The target was the H/ACA RNA-protein complex protein Gar1, from the TACK group.

Target sequence: MESKPRLGAALHVSSSSGNLILKAEGKIRIGDAVYDGDGAKVGTVFDIFGPVSTPFVSVKPRVNAPERYVGAPLFSSRGRG

Starting minibinder sequence: SPIDKFKRFLKEMPPEEIAETAKNMSKSEKVFMMEVALDNMSLNDLVELISELVKNDPEMKKILEEFSKEPKTRFKVAIIKKRIKELQ

In silico complex, binder last:
Amino acid sequence: MESKPRLGAALHVSSSSGNLILKAEGKIRIGDAVYDGDGAKVGTVFDIFGPVSTPFVSVKPRVNAPERYVGAPLFSSRGRG
Amino acid sequence: SPIDKFKRFLKEMPPEEIAETAKNMSKSEKVFMMEVALDNMSLNDLVELISELVKNDPEMKKILEEFSKEPKTRFKVAIIKKRIKELQ
Repeated sequence: MESKPRLGAALHVSSSSGNLILKAEGKIRIGDAVYDGDGAKVGTVFDIFGPVSTPFVSVKPRVNAPERYVGAPLFSSRGRG
Repeated sequence: SPIDKFKRFLKEMPPEEIAETAKNMSKSEKVFMMEVALDNMSLNDLVELISELVKNDPEMKKILEEFSKEPKTRFKVAIIKKRIKELQ
């Protein structure tokens, strides 16, 4: 799998939305595909939120049991890294 | 919108992570976040969050004191401060 820019590590699964939450380490936009380290699609960027200086990302999962990704790096189709 | 971004932040993040992130926010962002929280969160959630926010952030504590003097928020802040004292 060719290098996809690292989006960040998943922090937790939100109990309110069921989405994976992470701190953005790169450029991202709503609707971008999100991948695990093996290149499999985990979900899509649902929202970007929080302070301007420290944005967080909500990923709507397409996989069952998304909590298994907590602590794992996730990657996006966007960015120039 | 800035309101929606902070509403999401307050909803999606645990209080400890909100407080840690807040340490690096500007004063105006801290004031804005406090305003959004007071307008949109339940009393129980506010007590938990504000307890964390003021624990290690003197600027946040001063901001809370300013809201305790504002006509719109003073009674809610008084209740919150009483509840936090009861936890100690």

All structures here were predicted, and every change in binding was computed from those structures rather than measured.

The first variant swapped the binder's methionine 13 to threonine, in the loop after helix 1, where the methionine lay against the target's His12, Phe49 and Phe56. Predicted affinity was far lower than for the starting design, which remained the parent. The variant could not be placed reliably, perhaps because a short, branched threonine covered this aromatic patch poorly.

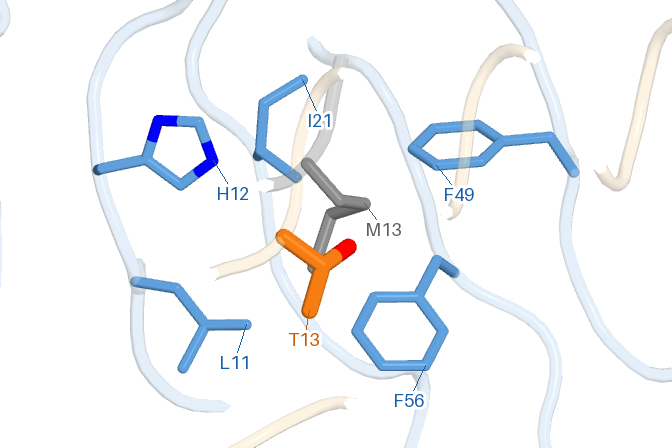
Methionine 13 to threonine, with the old side chain in gray, the new in orange, and target residues including His12, Phe49 and Phe56 in blue. Each close-up shows one of several predicted models, with close polar atoms joined by dashes; the text counts only contacts that most of the models share.

The next variant combined lysine 5 to arginine, phenylalanine 6 to leucine, glutamate 12 to lysine and methionine 25 to phenylalanine. In the parent, Lys5 hydrogen-bonded to the target backbone at Ile48 and Gly50, Phe6 and Met25 touched target Pro51, and Glu12 hydrogen-bonded to target Ser14, Ser16 and Ser17. The calculation strongly disfavored the set and gave no dependable pose. Lysine cannot accept hydrogen bonds from serines as glutamate can, making that swap one plausible cause.

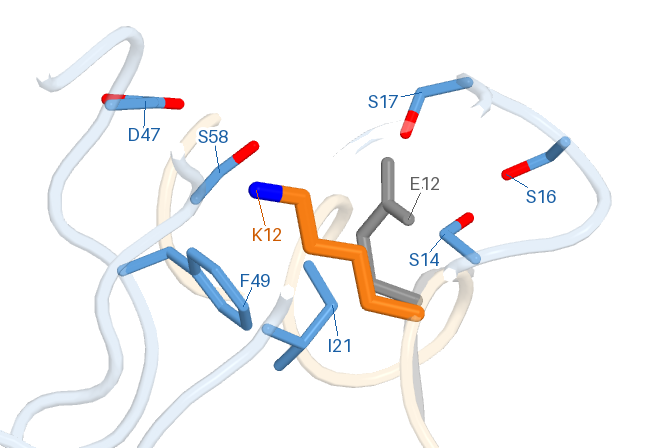
Glutamate 12 to lysine, overlaid on the parent's pose beside target Ser14, Ser16 and Ser17.

Four swaps in helix 1 came together: lysine 5 to arginine, phenylalanine 6 to tyrosine, arginine 8 to alanine and phenylalanine 9 to tyrosine. Binder Arg8 had formed a salt bridge with target Asp47, while Phe9 nestled among the target's Phe49, Gly50, Pro51 and Phe56. This variant underperformed in silico, and its placement was uncertain. A hydroxyl at position 9 may have suited those nonpolar surroundings poorly, though its effect was not isolated.

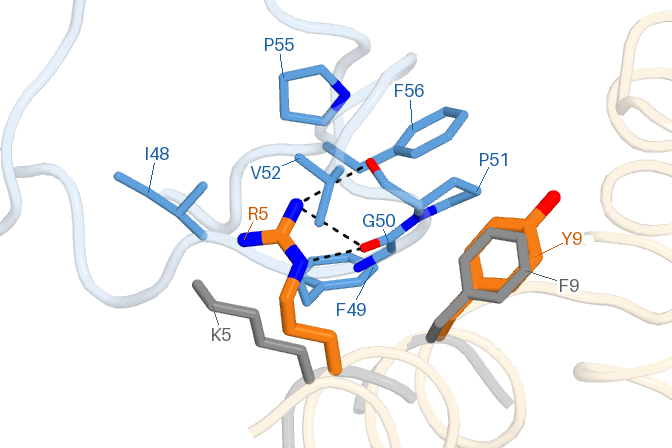
Phenylalanine 9 to tyrosine and lysine 5 to arginine, near target Ile48, Phe49, Pro51 and Phe56.

Phenylalanine 6 to tyrosine was then paired with glutamate 29 to lysine. The phenylalanine rested on target Pro51, and the glutamate, in helix 3, only grazed target Pro51 and Val52. Predicted affinity was much lower. No trustworthy complex emerged, and the parent's modest contacts at these positions did not explain so large a loss.

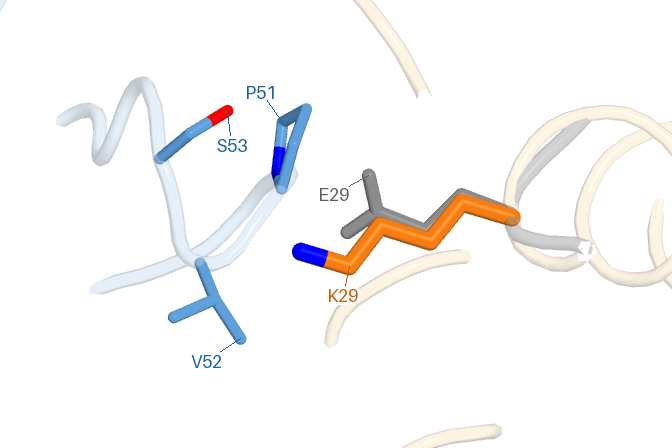
Glutamate 29 to lysine, superimposed on the parent's pose near target Pro51, Val52 and Ser53.

Another variant changed lysine 5 to leucine, arginine 8 to methionine, phenylalanine 9 to histidine and glutamate 12 to aspartate. All four original residues touched target Phe49 from helix 1. The result was heavily disfavored by the calculation, with no clear binding mode. Aspartate may have been too short to reach the target's serines, and histidine too polar to replace the phenylalanine.

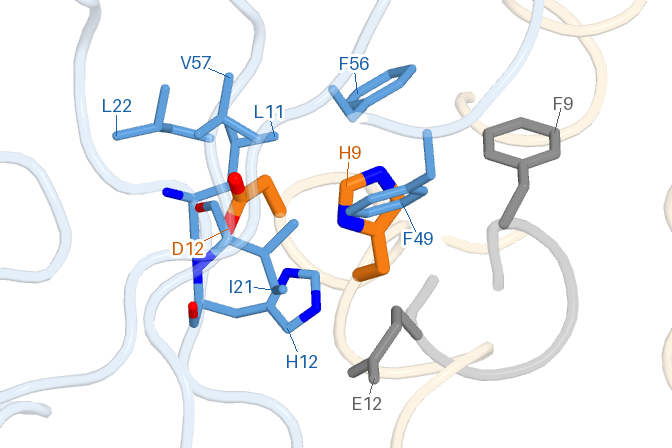
Glutamate 12 to aspartate and phenylalanine 9 to histidine, laid onto the parent's pose by target His12, Ile21, Phe49 and Phe56.

Lysine 5 to asparagine, phenylalanine 6 to tyrosine, arginine 8 to glutamate and phenylalanine 9 to tyrosine altered the binder face that met the target from Asp47 to Pro51. Predicted affinity was lower than the parent's. The pose was unreliable, but putting a negative charge opposite target Asp47 could have turned an attraction into a repulsion.

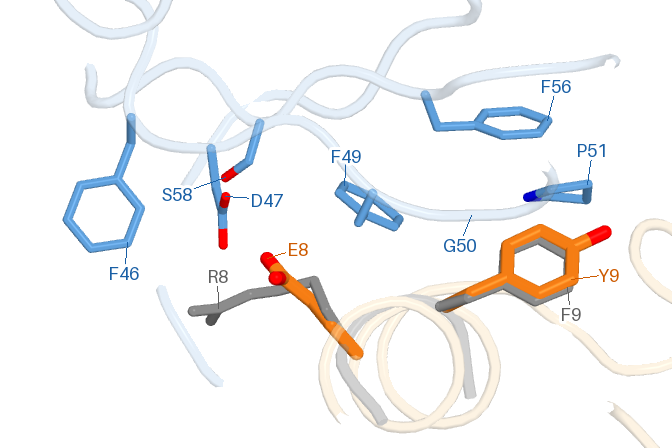
Phenylalanine 9 to tyrosine and arginine 8 to glutamate, with target Asp47, Phe49, Pro51 and Phe56.

The next set was lysine 5 to tyrosine, lysine 11 to proline, glutamate 12 to alanine and methionine 25 to histidine. Binder Lys11 had leaned on target Ser16, next to the serine contacts of Glu12, while Lys5 and Met25 met target Phe49 and Pro51 respectively. The variant underperformed badly in silico and had no well-defined position. Proline probably disturbed the end of helix 1, and alanine offered no side-chain hydrogen bonds.

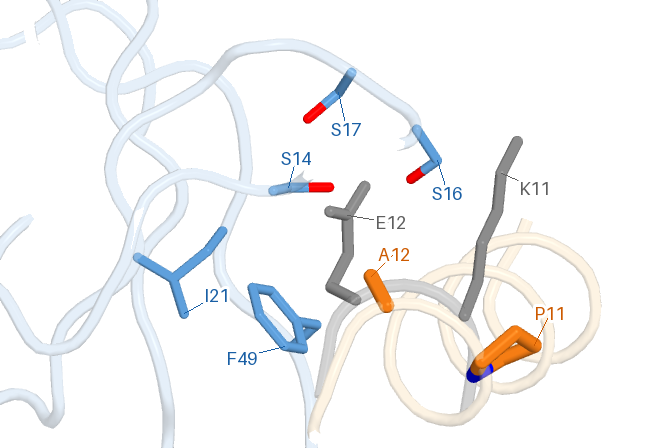
Glutamate 12 to alanine and lysine 11 to proline, overlaid on the parent's pose near target Ser14, Ser16 and Ser17.

Aspartate 39 to lysine changed a helix 3 residue that had no lasting contact with the target. The calculation favored it, and this variant became the parent. The lysine made no steady contact either, so the interface did not explain the gain; an effect of the reversed charge within the binder was one possibility.

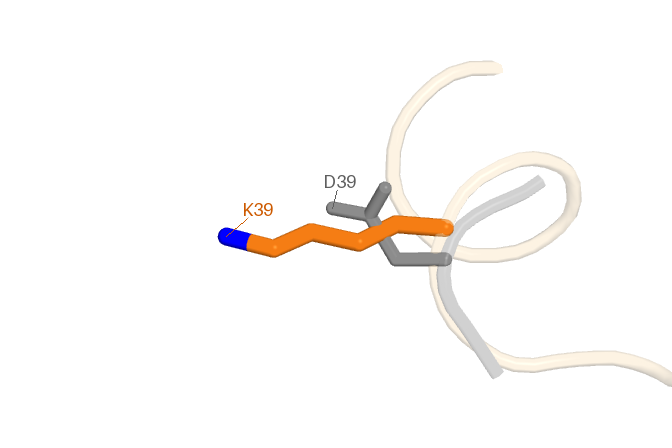
Aspartate 39 to lysine, with no target residue near enough to draw.

On this parent came phenylalanine 9 to tyrosine, glutamate 12 to histidine, methionine 13 to serine and glutamate 29 to tyrosine. The first three positions covered the target's aromatic patch and serines, and binder Glu29 now hydrogen-bonded to the backbone of target Val52. Predicted affinity fell sharply. No pose was convincing, probably because nonpolar packing and hydrogen bonding were disturbed at once.

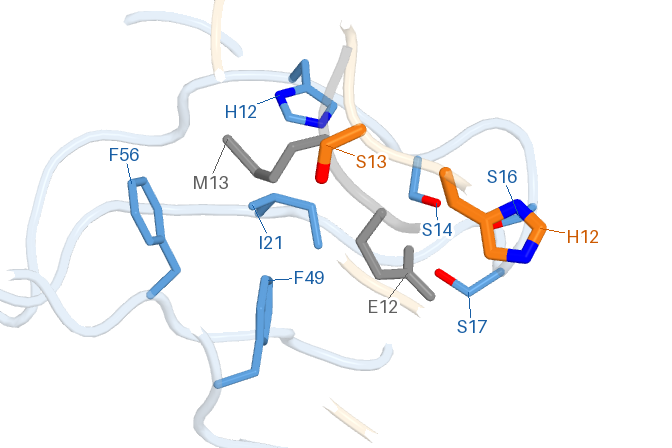
Glutamate 12 to histidine and methionine 13 to serine, set on the parent's pose by target His12, Ser14, Phe49 and Phe56.

Lysine 5 to histidine, phenylalanine 6 to alanine, methionine 13 to tyrosine and glutamate 29 to lysine followed. The old residues' target partners included Ile48, Pro51, His12 and Val52, respectively. In silico, the variant underperformed by a wide margin, leaving its contacts unresolved. Alanine may have left target Pro51 uncovered, and tyrosine may have crowded the aromatic patch.

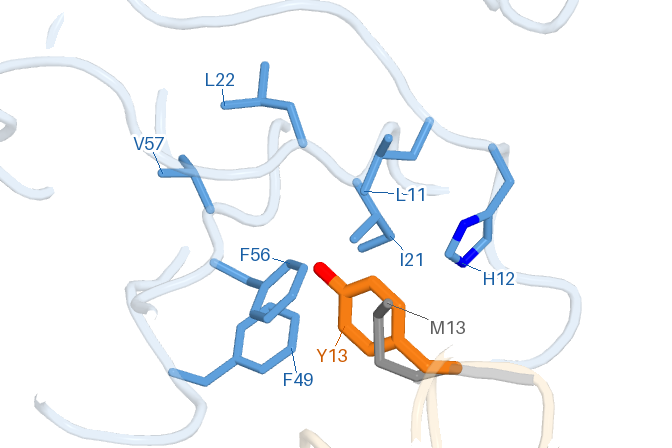
Methionine 13 to tyrosine, superimposed on the parent's pose among target His12, Ile21, Phe49 and Phe56.

Glutamate 17 to isoleucine replaced a helix 2 residue with no consistent target partner. This swap was disfavored by the calculation. The isoleucine only brushed target His12, which suggested that it buried too little surface here to repay the loss of a polar side chain.

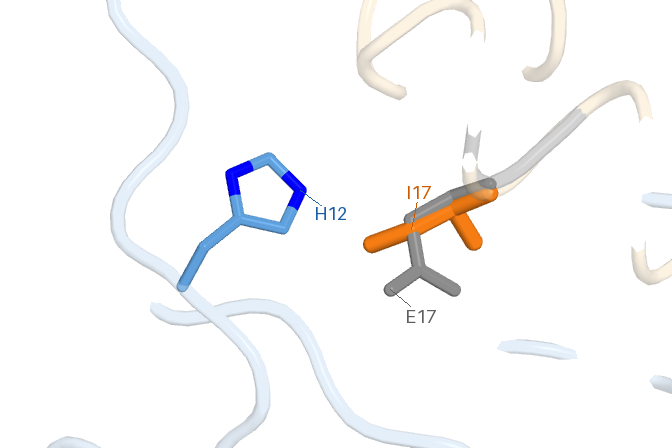
Glutamate 17 to isoleucine, beside target His12.

The same swap, glutamate 17 to isoleucine, next appeared with methionine 13 to asparagine, asparagine 24 to glutamate and phenylalanine 67 to histidine. Of the old residues, only Met13 had steadily engaged the target, at His12, Phe49 and Phe56. The combination outperformed the parent in silico, and all four swaps were carried forward.

Binder Asn13 hydrogen-bonded to target His12 and touched Phe56, and Ile17 now packed against both of those rings. Binder Glu24 skimmed target Ser53 and Thr54, while His67 had no regular partner. Elsewhere, binder Lys11 gained a backbone hydrogen bond to target Ser16, and binder Thr21 lost contact with target Thr54. The smaller residue at 13 may have made room for the isoleucine, which would explain how a swap disfavored alone could fit in company.

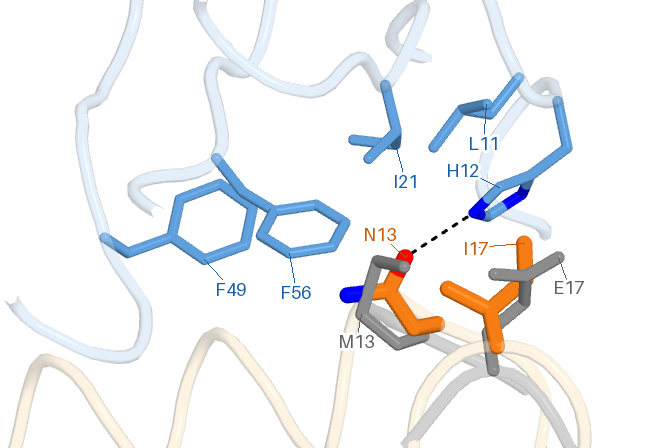
Methionine 13 to asparagine and glutamate 17 to isoleucine, with target His12, Phe49 and Phe56.

Glutamate 12 to lysine, asparagine 13 to valine, proline 14 to leucine and isoleucine 17 to phenylalanine changed four binder residues that all contacted target His12. Predicted affinity was far lower, and the complex could not be modelled with confidence. The new side chains at 12 and 13 presumably could not keep the hydrogen bonds to the target's serines and histidine.

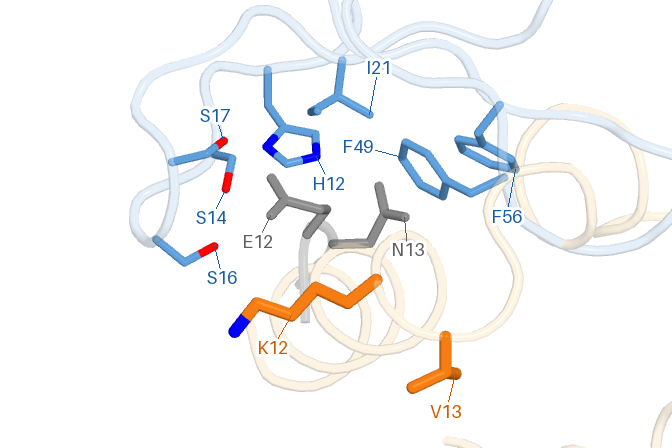
Glutamate 12 to lysine and asparagine 13 to valine, laid onto the parent's pose near target His12, Ser14, Ser16 and Phe56.

Glutamate 12 to arginine came with glutamate 24 to isoleucine. The former glutamate held the target's serine cluster, whereas the latter lay at the fringe of target Ser53 and Thr54. The pair was strongly disfavored by the calculation and yielded no reliable pose. Given its fuller contacts, binder Glu12 seemed the costlier loss, though the swaps were not tested separately.

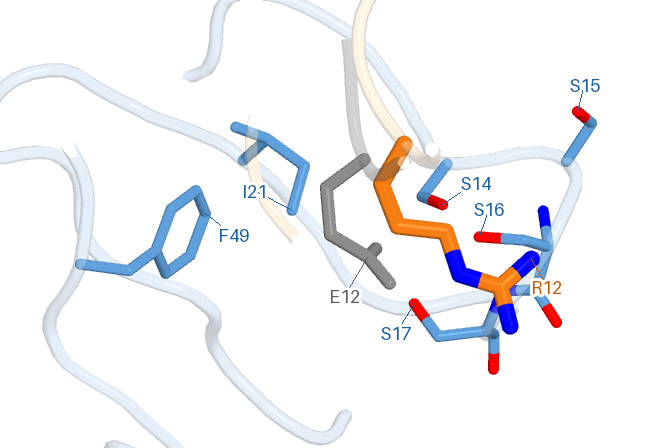
Glutamate 12 to arginine, overlaid on the parent's pose beside target Ser14, Ser16 and Ser17.

Phenylalanine 6 to tyrosine, at the contact with target Pro51, was combined with aspartate 57 to serine, at a loop position with no steady target contact. Predicted affinity was higher, and both swaps entered the parent. Binder Tyr6 still rested on the proline, Ser57 remained unengaged, and Glu24 gained a salt bridge to target Lys23. That bridge may have contributed, but neither swap could be credited alone. The earlier losses involving Tyr6 may therefore have reflected its companion swaps or the older parent.

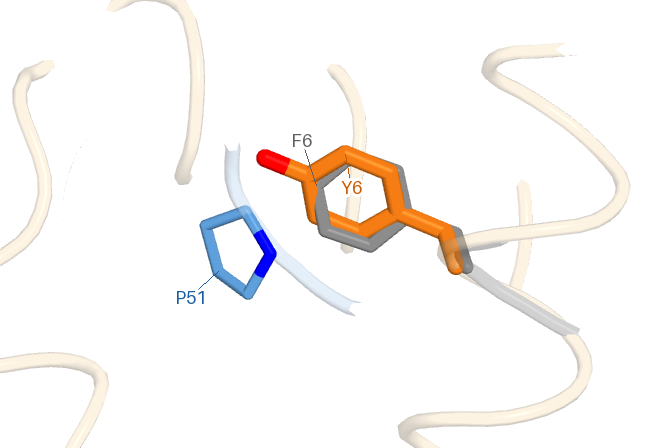
Phenylalanine 6 to tyrosine, next to target Pro51.

The following variant carried tyrosine 6 to phenylalanine, arginine 8 to leucine, glutamate 12 to aspartate and glutamate 24 to methionine. On the target, these positions had met Pro51, Asp47, the serines and Lys23, respectively. It greatly underperformed in silico, with its placement in doubt. Removing both salt-bridging side chains while shortening the acid at 12 probably cost too much polar anchoring.

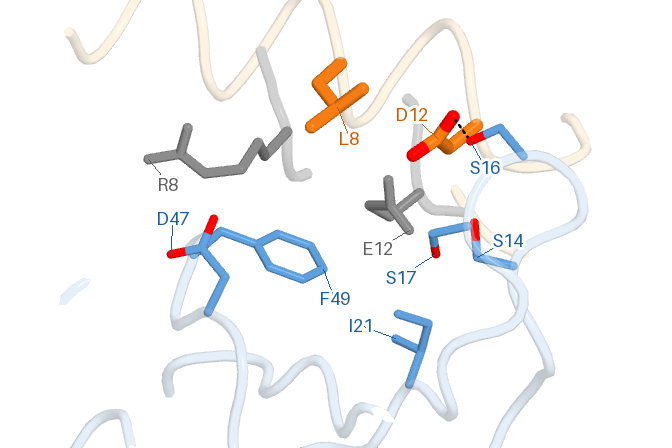
Glutamate 12 to aspartate and arginine 8 to leucine, with target Ser14, Ser17, Asp47 and Phe49.

Asparagine 13 to methionine restored the starting residue where the asparagine had hydrogen-bonded to target His12 and touched Phe56. The calculation disfavored this by a large margin. Methionine packed against the target's His12, Ile21, Phe49 and Phe56, but the hydrogen bond was gone and binder Ile17 lost its hold on His12 and Phe56. This supported the idea that Met13 and Ile17 competed for the same surface, while Asn13 and Ile17 could share it.

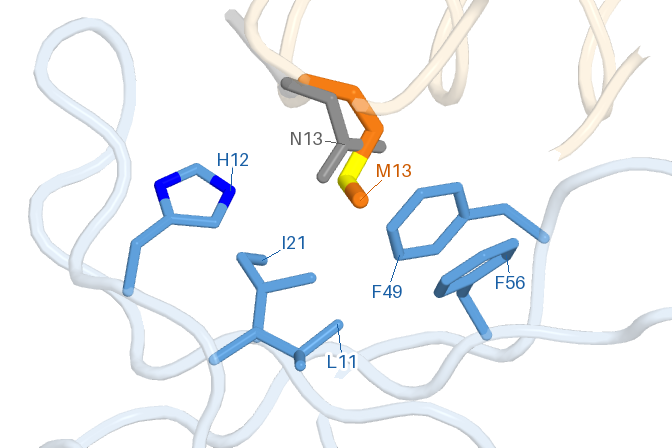
Asparagine 13 to methionine, among target His12, Ile21, Phe49 and Phe56.

Arginine 8 to methionine arrived with leucine 10 to phenylalanine, serine 68 to glycine and glutamate 70 to lysine. Only the arginine had made regular target contacts, pairing with Asp47 and lying against Phe49. The variant was favored by the calculation and became the parent. Binder Met8 kept the contact with target Phe49, and the other three still had no steady partners. The salt bridge thus appeared dispensable here, although the contacts did not reveal the source of the gain.

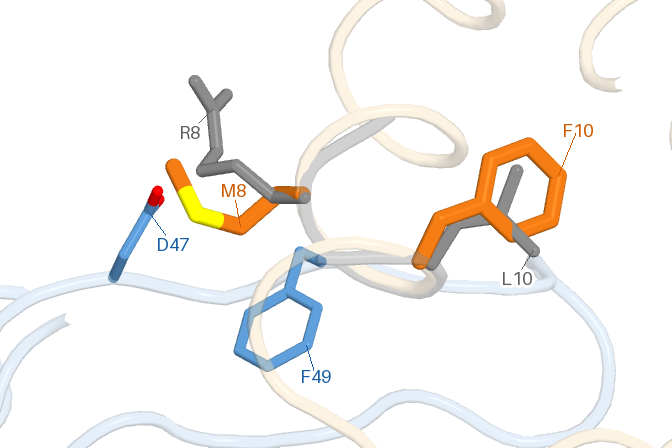
Arginine 8 to methionine and leucine 10 to phenylalanine, with target Asp47 and Phe49.

Methionine 8 to tyrosine changed a side chain that rested on target Phe49. Predicted affinity was lower, so the methionine stayed. Tyrosine touched target Asp47 as well as Phe49, but its rigid ring may have fitted less comfortably than a flexible chain.

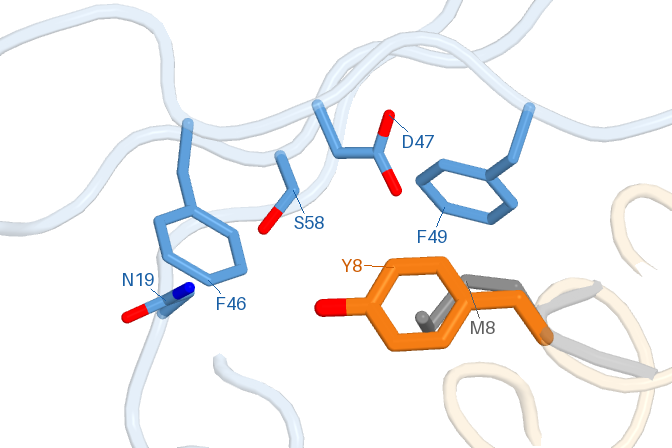
Methionine 8 to tyrosine, near target Phe46, Asp47 and Phe49.

The best design overall was the parent carrying Tyr6, Met8, Phe10, Asn13, Ile17, Glu24, Lys39, Ser57, His67, Gly68 and Lys70. Its predicted affinity was far higher than the starting design's, and its interface was modelled with confidence.

Final sequence: SPIDKYKMFFKENPPEIIAETAKEMSKSEKVFMMEVALKNMSLNDLVELISELVKNSPEMKKILEEHGKKPKTRFKVAIIKKRIKELQ

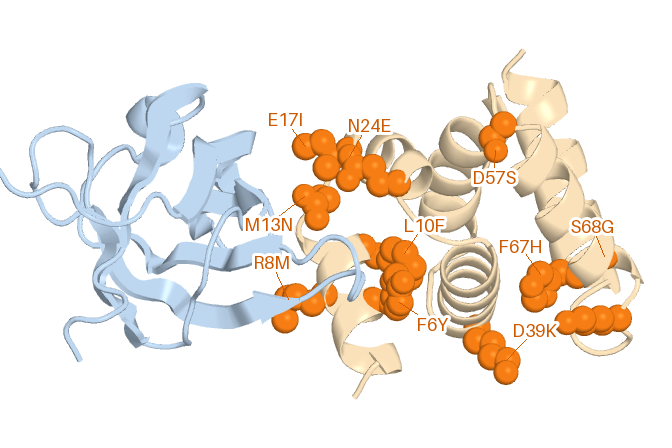
The whole final complex, with the target in pale blue, the binder in pale orange and side chains that differ from the start as orange spheres.

The predictions favored a binder that covered the target's Phe49, Pro51 and Phe56 with nonpolar surface: phenylalanine at 9, an aromatic ring at 6 and a long, flexible side chain at 8, supported by Thr21 and Met25. Around target His12, they preferred the binder's small, hydrogen-bonding Asn13 together with hydrophobic Ile17. Polar anchors bordered this patch, with binder Lys5 bonding to the target backbone at Ile48 and Gly50, Glu12 to target Ser14, Ser16 and Ser17, Glu24 to target Lys23, and Glu29 to target Ser53.

Single swaps argued against threonine at 13, tyrosine at 8, and methionine at 13 alongside Ile17. Every variant that replaced binder Glu12 or Glu29 was strongly disfavored, and all that replaced Lys5 or Phe9 also lost ground. Those four were only ever changed along with other residues, so the predictions supported keeping them without establishing what each contributed.